The binder covers a largely hydrophobic surface on arginine N-succinyltransferase from Sphingomonadales, where helices and loops display aromatic and aliphatic side chains beside a pair of strands. The binder itself is a helical miniprotein of 77 residues. Every structure and every effect on binding described here is a computed prediction, not a measurement.

Target sequence: MRMACKNDVDALLELAALTAGGLTNFPHDRGVLAERVAWSEQSCGVIIDSPQDEFYLFVLEDTETGRIVGTSSIYSKIGVRWPFYSYKLSRISHVSNGTGRHFSTHILTLVNDFDGASEVGGLFLAPQARSAGLGQLLSRSRYLFISQHRERFGSTIVAEMRGWLDGAISPFWEAVGRKFFDSEFHAADLYNATQGNQFIADLMPKFPIYTALLPLDAQSAIGRPHVDAVPAKAMLEAEGFVYDGYVDIFDAGPTLHARIDQLRTITECRLVGDGLELPLPGRNQRLRARNSGLEFTVSLEALES

Starting binder sequence: MEIYFDRSRAEYFWYFMDLAGRYLVALRSGASAERRQALLDAARRELERMEAVGDNPVRIQFVREILERLERLERES

Predicted structure:
Amino acid sequence: MRMACKNDVDALLELAALTAGGLTNFPHDRGVLAERVAWSEQSCGVIIDSPQDEFYLFVLEDTETGRIVGTSSIYSKIGVRWPFYSYKLSRISHVSNGTGRHFSTHILTLVNDFDGASEVGGLFLAPQARSAGLGQLLSRSRYLFISQHRERFGSTIVAEMRGWLDGAISPFWEAVGRKFFDSEFHAADLYNATQGNQFIADLMPKFPIYTALLPLDAQSAIGRPHVDAVPAKAMLEAEGFVYDGYVDIFDAGPTLHARIDQLRTITECRLVGDGLELPLPGRNQRLRARNSGLEFTVSLEALES
Amino acid sequence: MEIYFDRSRAEYFWYFMDLAGRYLVALRSGASAERRQALLDAARRELERMEAVGDNPVRIQFVREILERLERLERES
Repeated sequence: MRMACKNDVDALLELAALTAGGLTNFPHDRGVLAERVAWSEQSCGVIIDSPQDEFYLFVLEDTETGRIVGTSSIYSKIGVRWPFYSYKLSRISHVSNGTGRHFSTHILTLVNDFDGASEVGGLFLAPQARSAGLGQLLSRSRYLFISQHRERFGSTIVAEMRGWLDGAISPFWEAVGRKFFDSEFHAADLYNATQGNQFIADLMPKFPIYTALLPLDAQSAIGRPHVDAVPAKAMLEAEGFVYDGYVDIFDAGPTLHARIDQLRTITECRLVGDGLELPLPGRNQRLRARNSGLEFTVSLEALES
Repeated sequence: MEIYFDRSRAEYFWYFMDLAGRYLVALRSGASAERRQALLDAARRELERMEAVGDNPVRIQFVREILERLERLERES
């Protein structure tokens, strides 16, 4: 793992083409990827004592081939350039007049509860590189970076998982977003990745959405991760992230959150010599972080202690 | 690529969706037939407003299908 540089843009573009529905912050668009890399390089060079508007992009380089086989990223503070919108799934309890039975209804409410949080995302590992430990390396290197640069990040951290798709179709988008945009999910997903999500939020309701009014496939998609996001979601849960009913306004994918200082990597890593170490349970391996800023690296090491 | 945005008349659509949701709660709560019918009548008025202003046909059709479903539920209750 190392920080992305401008020479990685072509490799990142190739890697983005392998995603099954696009990642919101990893679109197949050269201009956007080049801007992201430049933003990451600038962010690493700035001297700050609190999060402002920083972005950090990591690449996993195969040392044998020199190929870029994975990527991941961190936003220091979301809700800066545009408000960060979520739907909050909430339960309202009722009592039936005739039977006295308790029942609940479920609503989605548009909220900005994660404005000011840090965010991890853009995690992708090429299928041919999906081996033991590399997923851990790609994911947990971000928390090692946070531990070493703690002042650059907020108190809360979020992770957005891609929502469930039926083939190329988001049932949630078809039921909700499609009613206001005459576009297919794929086209709207690309626009959101390149232009941000303010266009969706401008049309979304000030009233709650009663989920029972939606088609059953849209209801089933609420909080349901895409199949390709399931391993990443499991790693986030193991790190201490939780799902509390926050979903993406686009595809209803689950948004997980945690307190940064309670992340497992941050509580378990130790300074050993000139860098941070993190043993990987059950793998007889460890992560070793070295250097800072643009020179920050993390390696997966096979060690016996 | 440009995404085509339709921002017109969204308020009628969302108010209909709120009224429809309130009807489902009233039905399950065992509210009076008068209360349930008042909610359906209000929802129908919102659909009529959408039709009168020439709202997006996709939204009109979606709302019409919901209202037909709710009216069927009322007849079967």

At the outset, the binder's N-terminal loop lays I3 and F5 against target F181 and Y191. Along helix 1, A10, F13 and W14 gather around target F180, while M17, A20 and L24 meet target L213. Helix 3 brings R59 and F62 to target K179. Each design is made from, and compared with, the best one so far, called the parent.

With the starting binder as the baseline, F13V/R59W sharply lowers predicted affinity. In the parent, both residues rest on target F180, and R59 also hydrogen-bonds to the backbone of target K179. Valine shortens one side chain and tryptophan stiffens the other, which could disrupt this cluster, but the variant has no reliable pose in which to check.

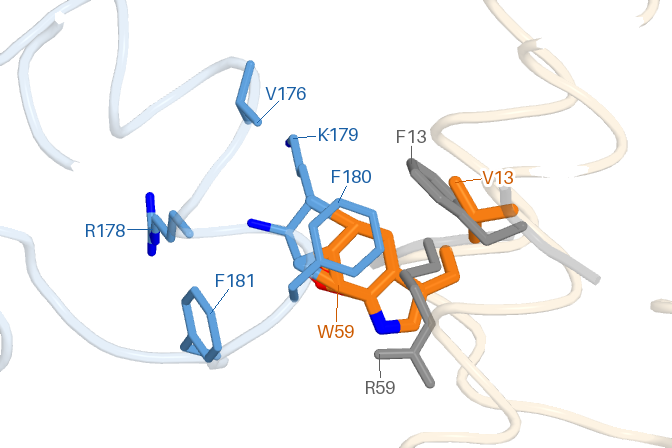
Binder edits R59W and F13V near target K179, F180 and F181, with old side chains gray, new ones orange and target residues blue. Only one of the repeated predictions is pictured each time, with dashes for its possible hydrogen bonds; the discussion ignores those that don't recur across predictions.

For the W14D/R22V design, modelled binding deteriorates greatly, and no dependable placement emerges. The parent's W14 nestles among target V176, F180, P205 and I209 and hydrogen-bonds to the backbone of L203, whereas binder R22 only grazes target Y210. Putting a small, charged aspartate into that nonpolar site seems the likelier cause.

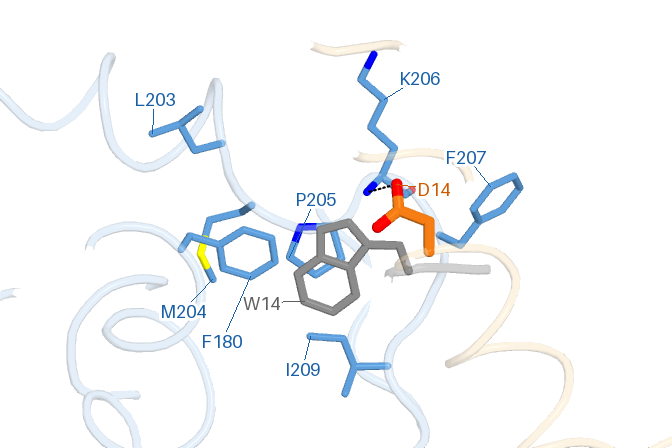
Binder edit W14D among target F180, L203, P205 and I209.

Predicted binding by the I3P/Y4G/R69W design resembles that of the parent, which is retained. In the N-terminal loop, P3 and G4 merely brush target F181. On helix 3, W69 gives up the arginine's hydrogen bond to the backbone of target A212, and elsewhere binder R28 loses its bond to target S104. Neither bond appears essential.

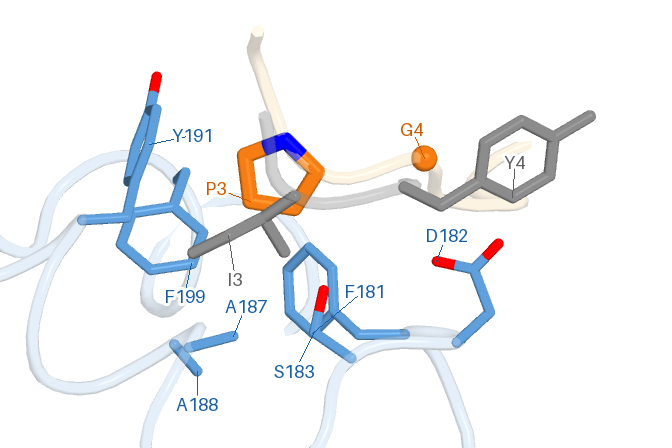
Binder edits I3P and Y4G beside target F181, D182 and Y191.

When M17F/R69S is modelled, the complex is severely destabilized and lacks a well-defined pose. Flexible M17 lies against target L213 in the parent, and a rigid ring may not fit there. Serine is probably too short to reach target A212, although the previous design tolerates losing that hydrogen bond.

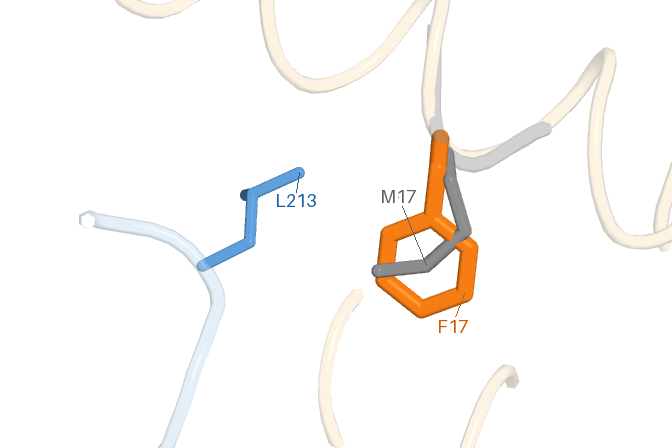
Binder edit M17F beside target L213, with the variant laid onto the parent's pose.

The F13Q/R59F design may well bind far less tightly than the parent, according to a prediction that cannot place it with confidence. Glutamine brings a polar amide to target F180, and a phenylalanine side chain cannot hydrogen-bond to target K179. Because binder positions 13 and 59 again change together, their contributions remain inseparable.

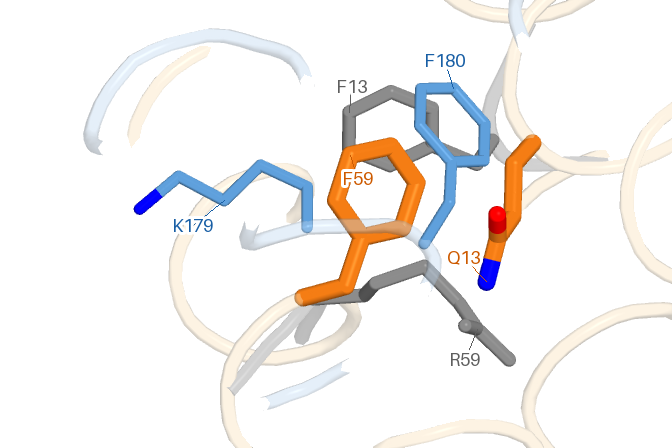
Binder edits R59F and F13Q next to target K179 and F180.

Were the binder to take on I3V/F62L/R69K, the expected result would be a loss of binding. The binder adopts another pose: position 3 leaves target F181 and Y191 for L123, position 62 leaves K179 for W173 and F181, and position 69 leaves A212 for F185. Even conservative edits can apparently unsettle the arrangement when combined.

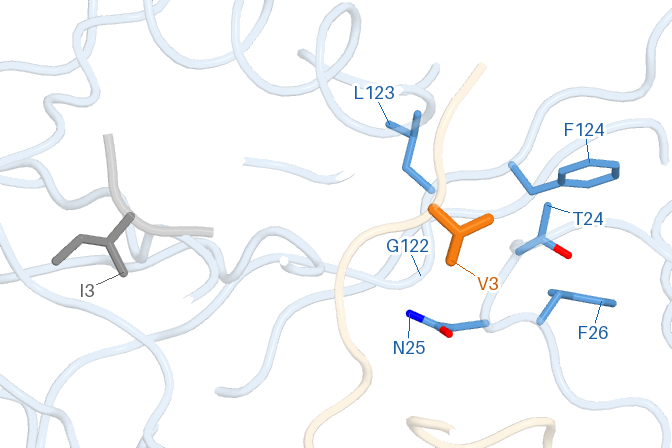
Binder edit I3V near target L123 and F124, with the parent laid onto the variant's pose.

Relative to the parent, F5N/V58I/R69W raises predicted affinity, and all three edits are carried forward. On helix 3, I58 settles against target K179, which the shorter valine scarcely reaches, plausibly covering the lysine's hydrocarbon stem. Meanwhile N5 abandons the phenylalanine's contacts with target F181, Y191 and F199, and W69 only skims A212 and L213. The packing of I58 is the visible gain, but the credit belongs to the set.

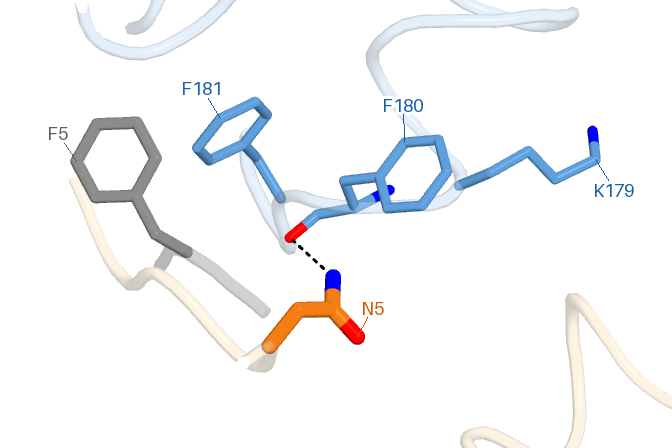
Binder edit F5N near target K179, F180 and F181, with the parent laid onto the variant's pose.

For the M17L/G21E design, computed binding deteriorates. Both helix 1 positions face target L213 in the parent, but in the altered pose L17 meets target F199 and I200, and E21 lightly touches G196 through Q198. Glycine may let the helix approach closely where a charged side chain cannot be accommodated, though the branched leucine could also contribute.

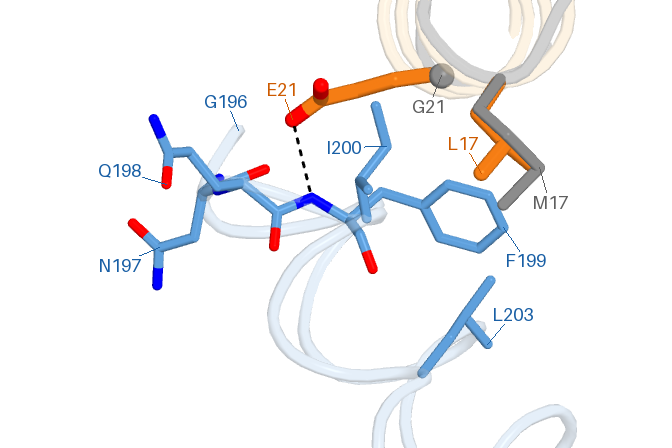
Binder edits G21E and M17L near target N197, F199 and I200, with the parent laid onto the variant's pose.

Predicted binding by the E11P/V25E design trails that of the parent, and the pose changes. Position 11 has no lasting target contact before or after, yet proline there could distort helix 1. Glutamate at 25 forfeits the valine's contacts with H94 and F103 on the target's strands, a patch that may suit a nonpolar partner better.

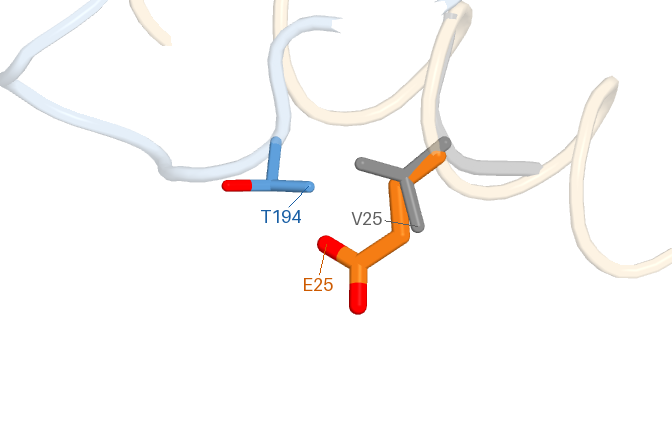
Binder edit V25E and target T194, with the parent laid onto the variant's pose.

When I58N/F62L is modelled, the complex is strongly destabilized. N58 loses the packing against target K179 and only grazes D182, while L62 keeps K179 but loses P215. Binder R7 also ends up near the like-charged target K206. Thinner hydrophobic cover from helix 3 is a reasonable explanation, perhaps compounded by repulsion.

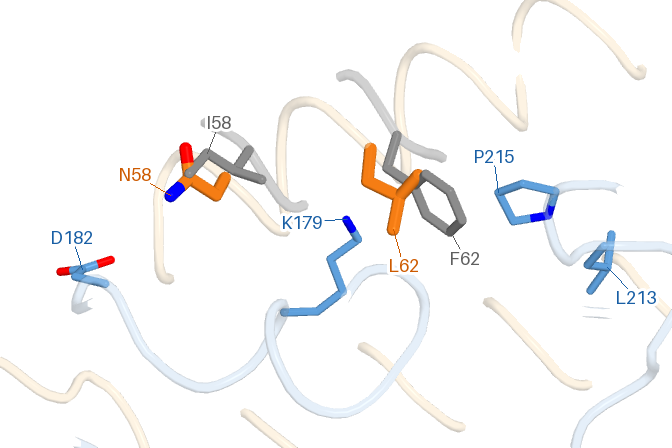
Binder edits F62L and I58N around target K179, D182 and P215.

By prediction, the N5F/V25L design may well bind much less tightly than the parent. The restored F5 only brushes target F180 and does not recover its original aromatic neighbours. L25 retains target H94 but loses F103, and binder W14 loses target M204. Larger hydrophobic side chains thus bring no better packing here, though either edit could be responsible.

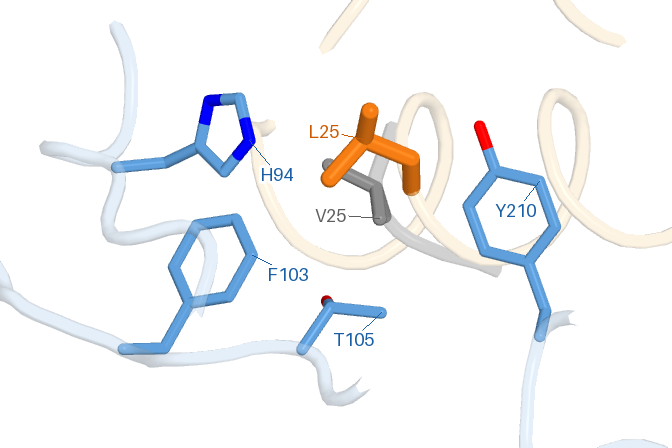
Binder edit V25L beside target H94, F103, T105 and Y210.

Were the binder to take on I3P/N56I, the result would be an improvement in predicted binding, so this design becomes the parent. P3 rests on target F181 as isoleucine does, and I56, like asparagine, hardly touches target K179. The gains lie elsewhere: binder Y4 and F13 now meet K179, and binder S29 meets target F103. The two loop edits may subtly reseat the binder, but I3P also occurs in an earlier neutral design and cannot be credited alone.

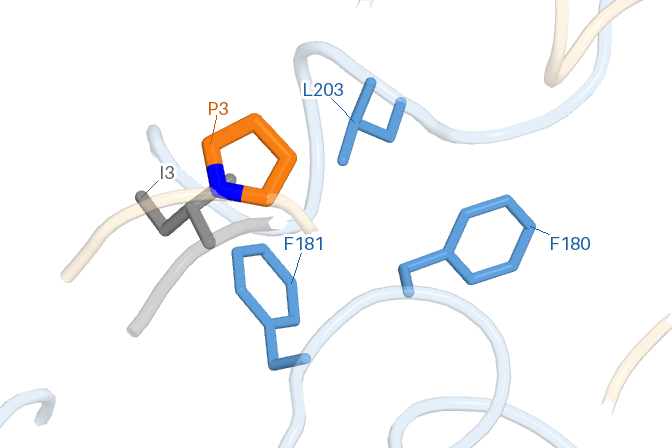
Binder edit I3P near target F180, F181 and L203.

With this parent as the baseline, E11L/Y15L lowers predicted affinity. On helix 1, L15 still lies against target F207, and L11 gains a glancing contact with it. The contacts do not explain the loss, although an aromatic ring may be the better partner for F207.

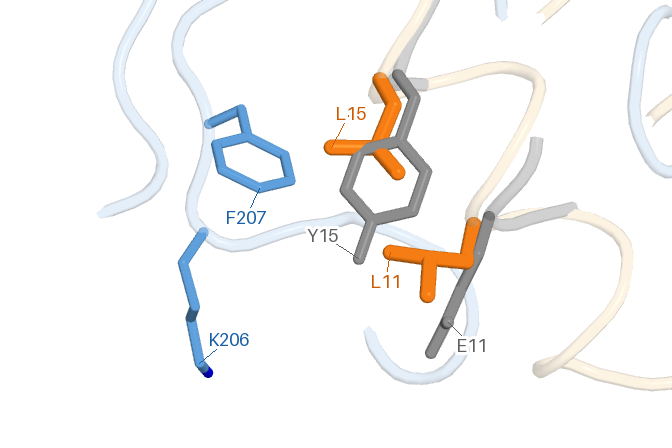
Binder edits Y15L and E11L beside target K206 and F207.

For the A20G/V53A design, modelled binding improves, and both edits are kept. Position 53, on helix 2, has no stable target contact in either form. Glycine at 20 loosens the contact with target L213; binder L24 also loses L213 and S29 loses target F103, while V25 gains target Y210. Removing a methyl group might let helix 1 settle differently, but the contacts offer only a partial explanation.

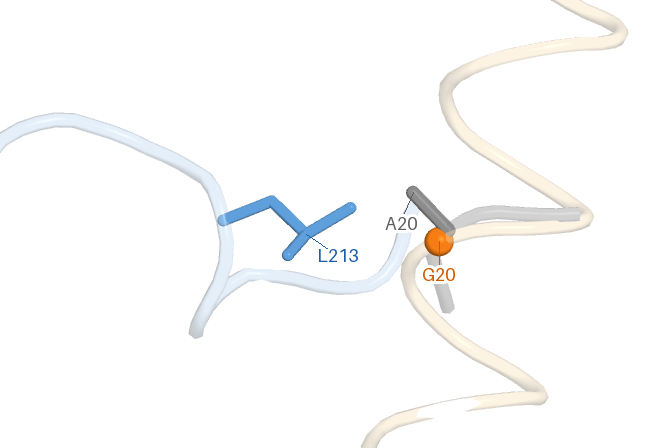
Binder edit A20G next to target L213.

This last design is the best overall. It carries I3P/F5N/A20G/V53A/N56I/V58I/R69W, has a confidently modelled interface, and is predicted to bind far better than the starting binder.

Final binder sequence: MEPYNDRSRAEYFWYFMDLGGRYLVALRSGASAERRQALLDAARRELERMEAAGDIPIRIQFVREILEWLERLERES

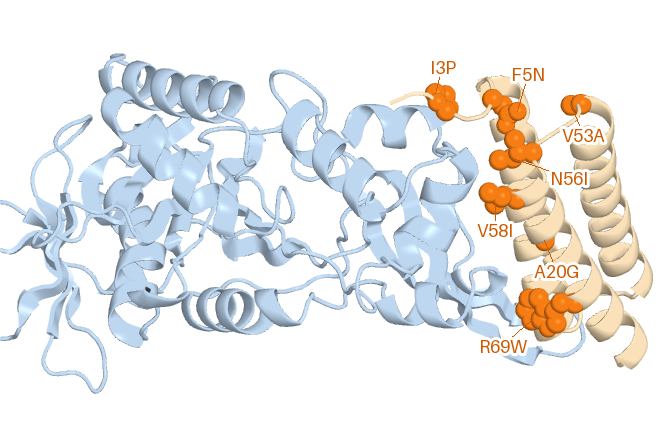
The whole final complex, with the target pale blue, the binder pale orange and side chains that differ from the start as orange spheres.

Against this target, the predictions favor a binder centred on target K179, F180 and the hydrophobic loop from M204 to I209. Helix 1 supplies aromatic side chains: F13 against K179 and F180, Y15 against F207, and W14 both packing broadly and hydrogen-bonding to the backbone of L203. Helix 3 surrounds target K179 with hydrophobic I58 and F62, while R59 bonds to its backbone. Further along helix 1, the favored residues are flexible M17 and glycines at 20 and 21 near target L213, and compact V25 against target H94, F103 and Y210. In the N-terminal loop, M1, P3 and Y4 cover target F181, with no need for an aromatic residue at binder position 5.

The predictions disfavor designs that put polar or charged side chains at binder positions 13, 14, 21, 25 or 58, replace R59 with an aromatic residue, exchange M17 for a ring or a branched chain, place proline within helix 1, or use leucine at 15, 25 or 62. Since every design combines edits, each of these preferences is an inference from changes made together.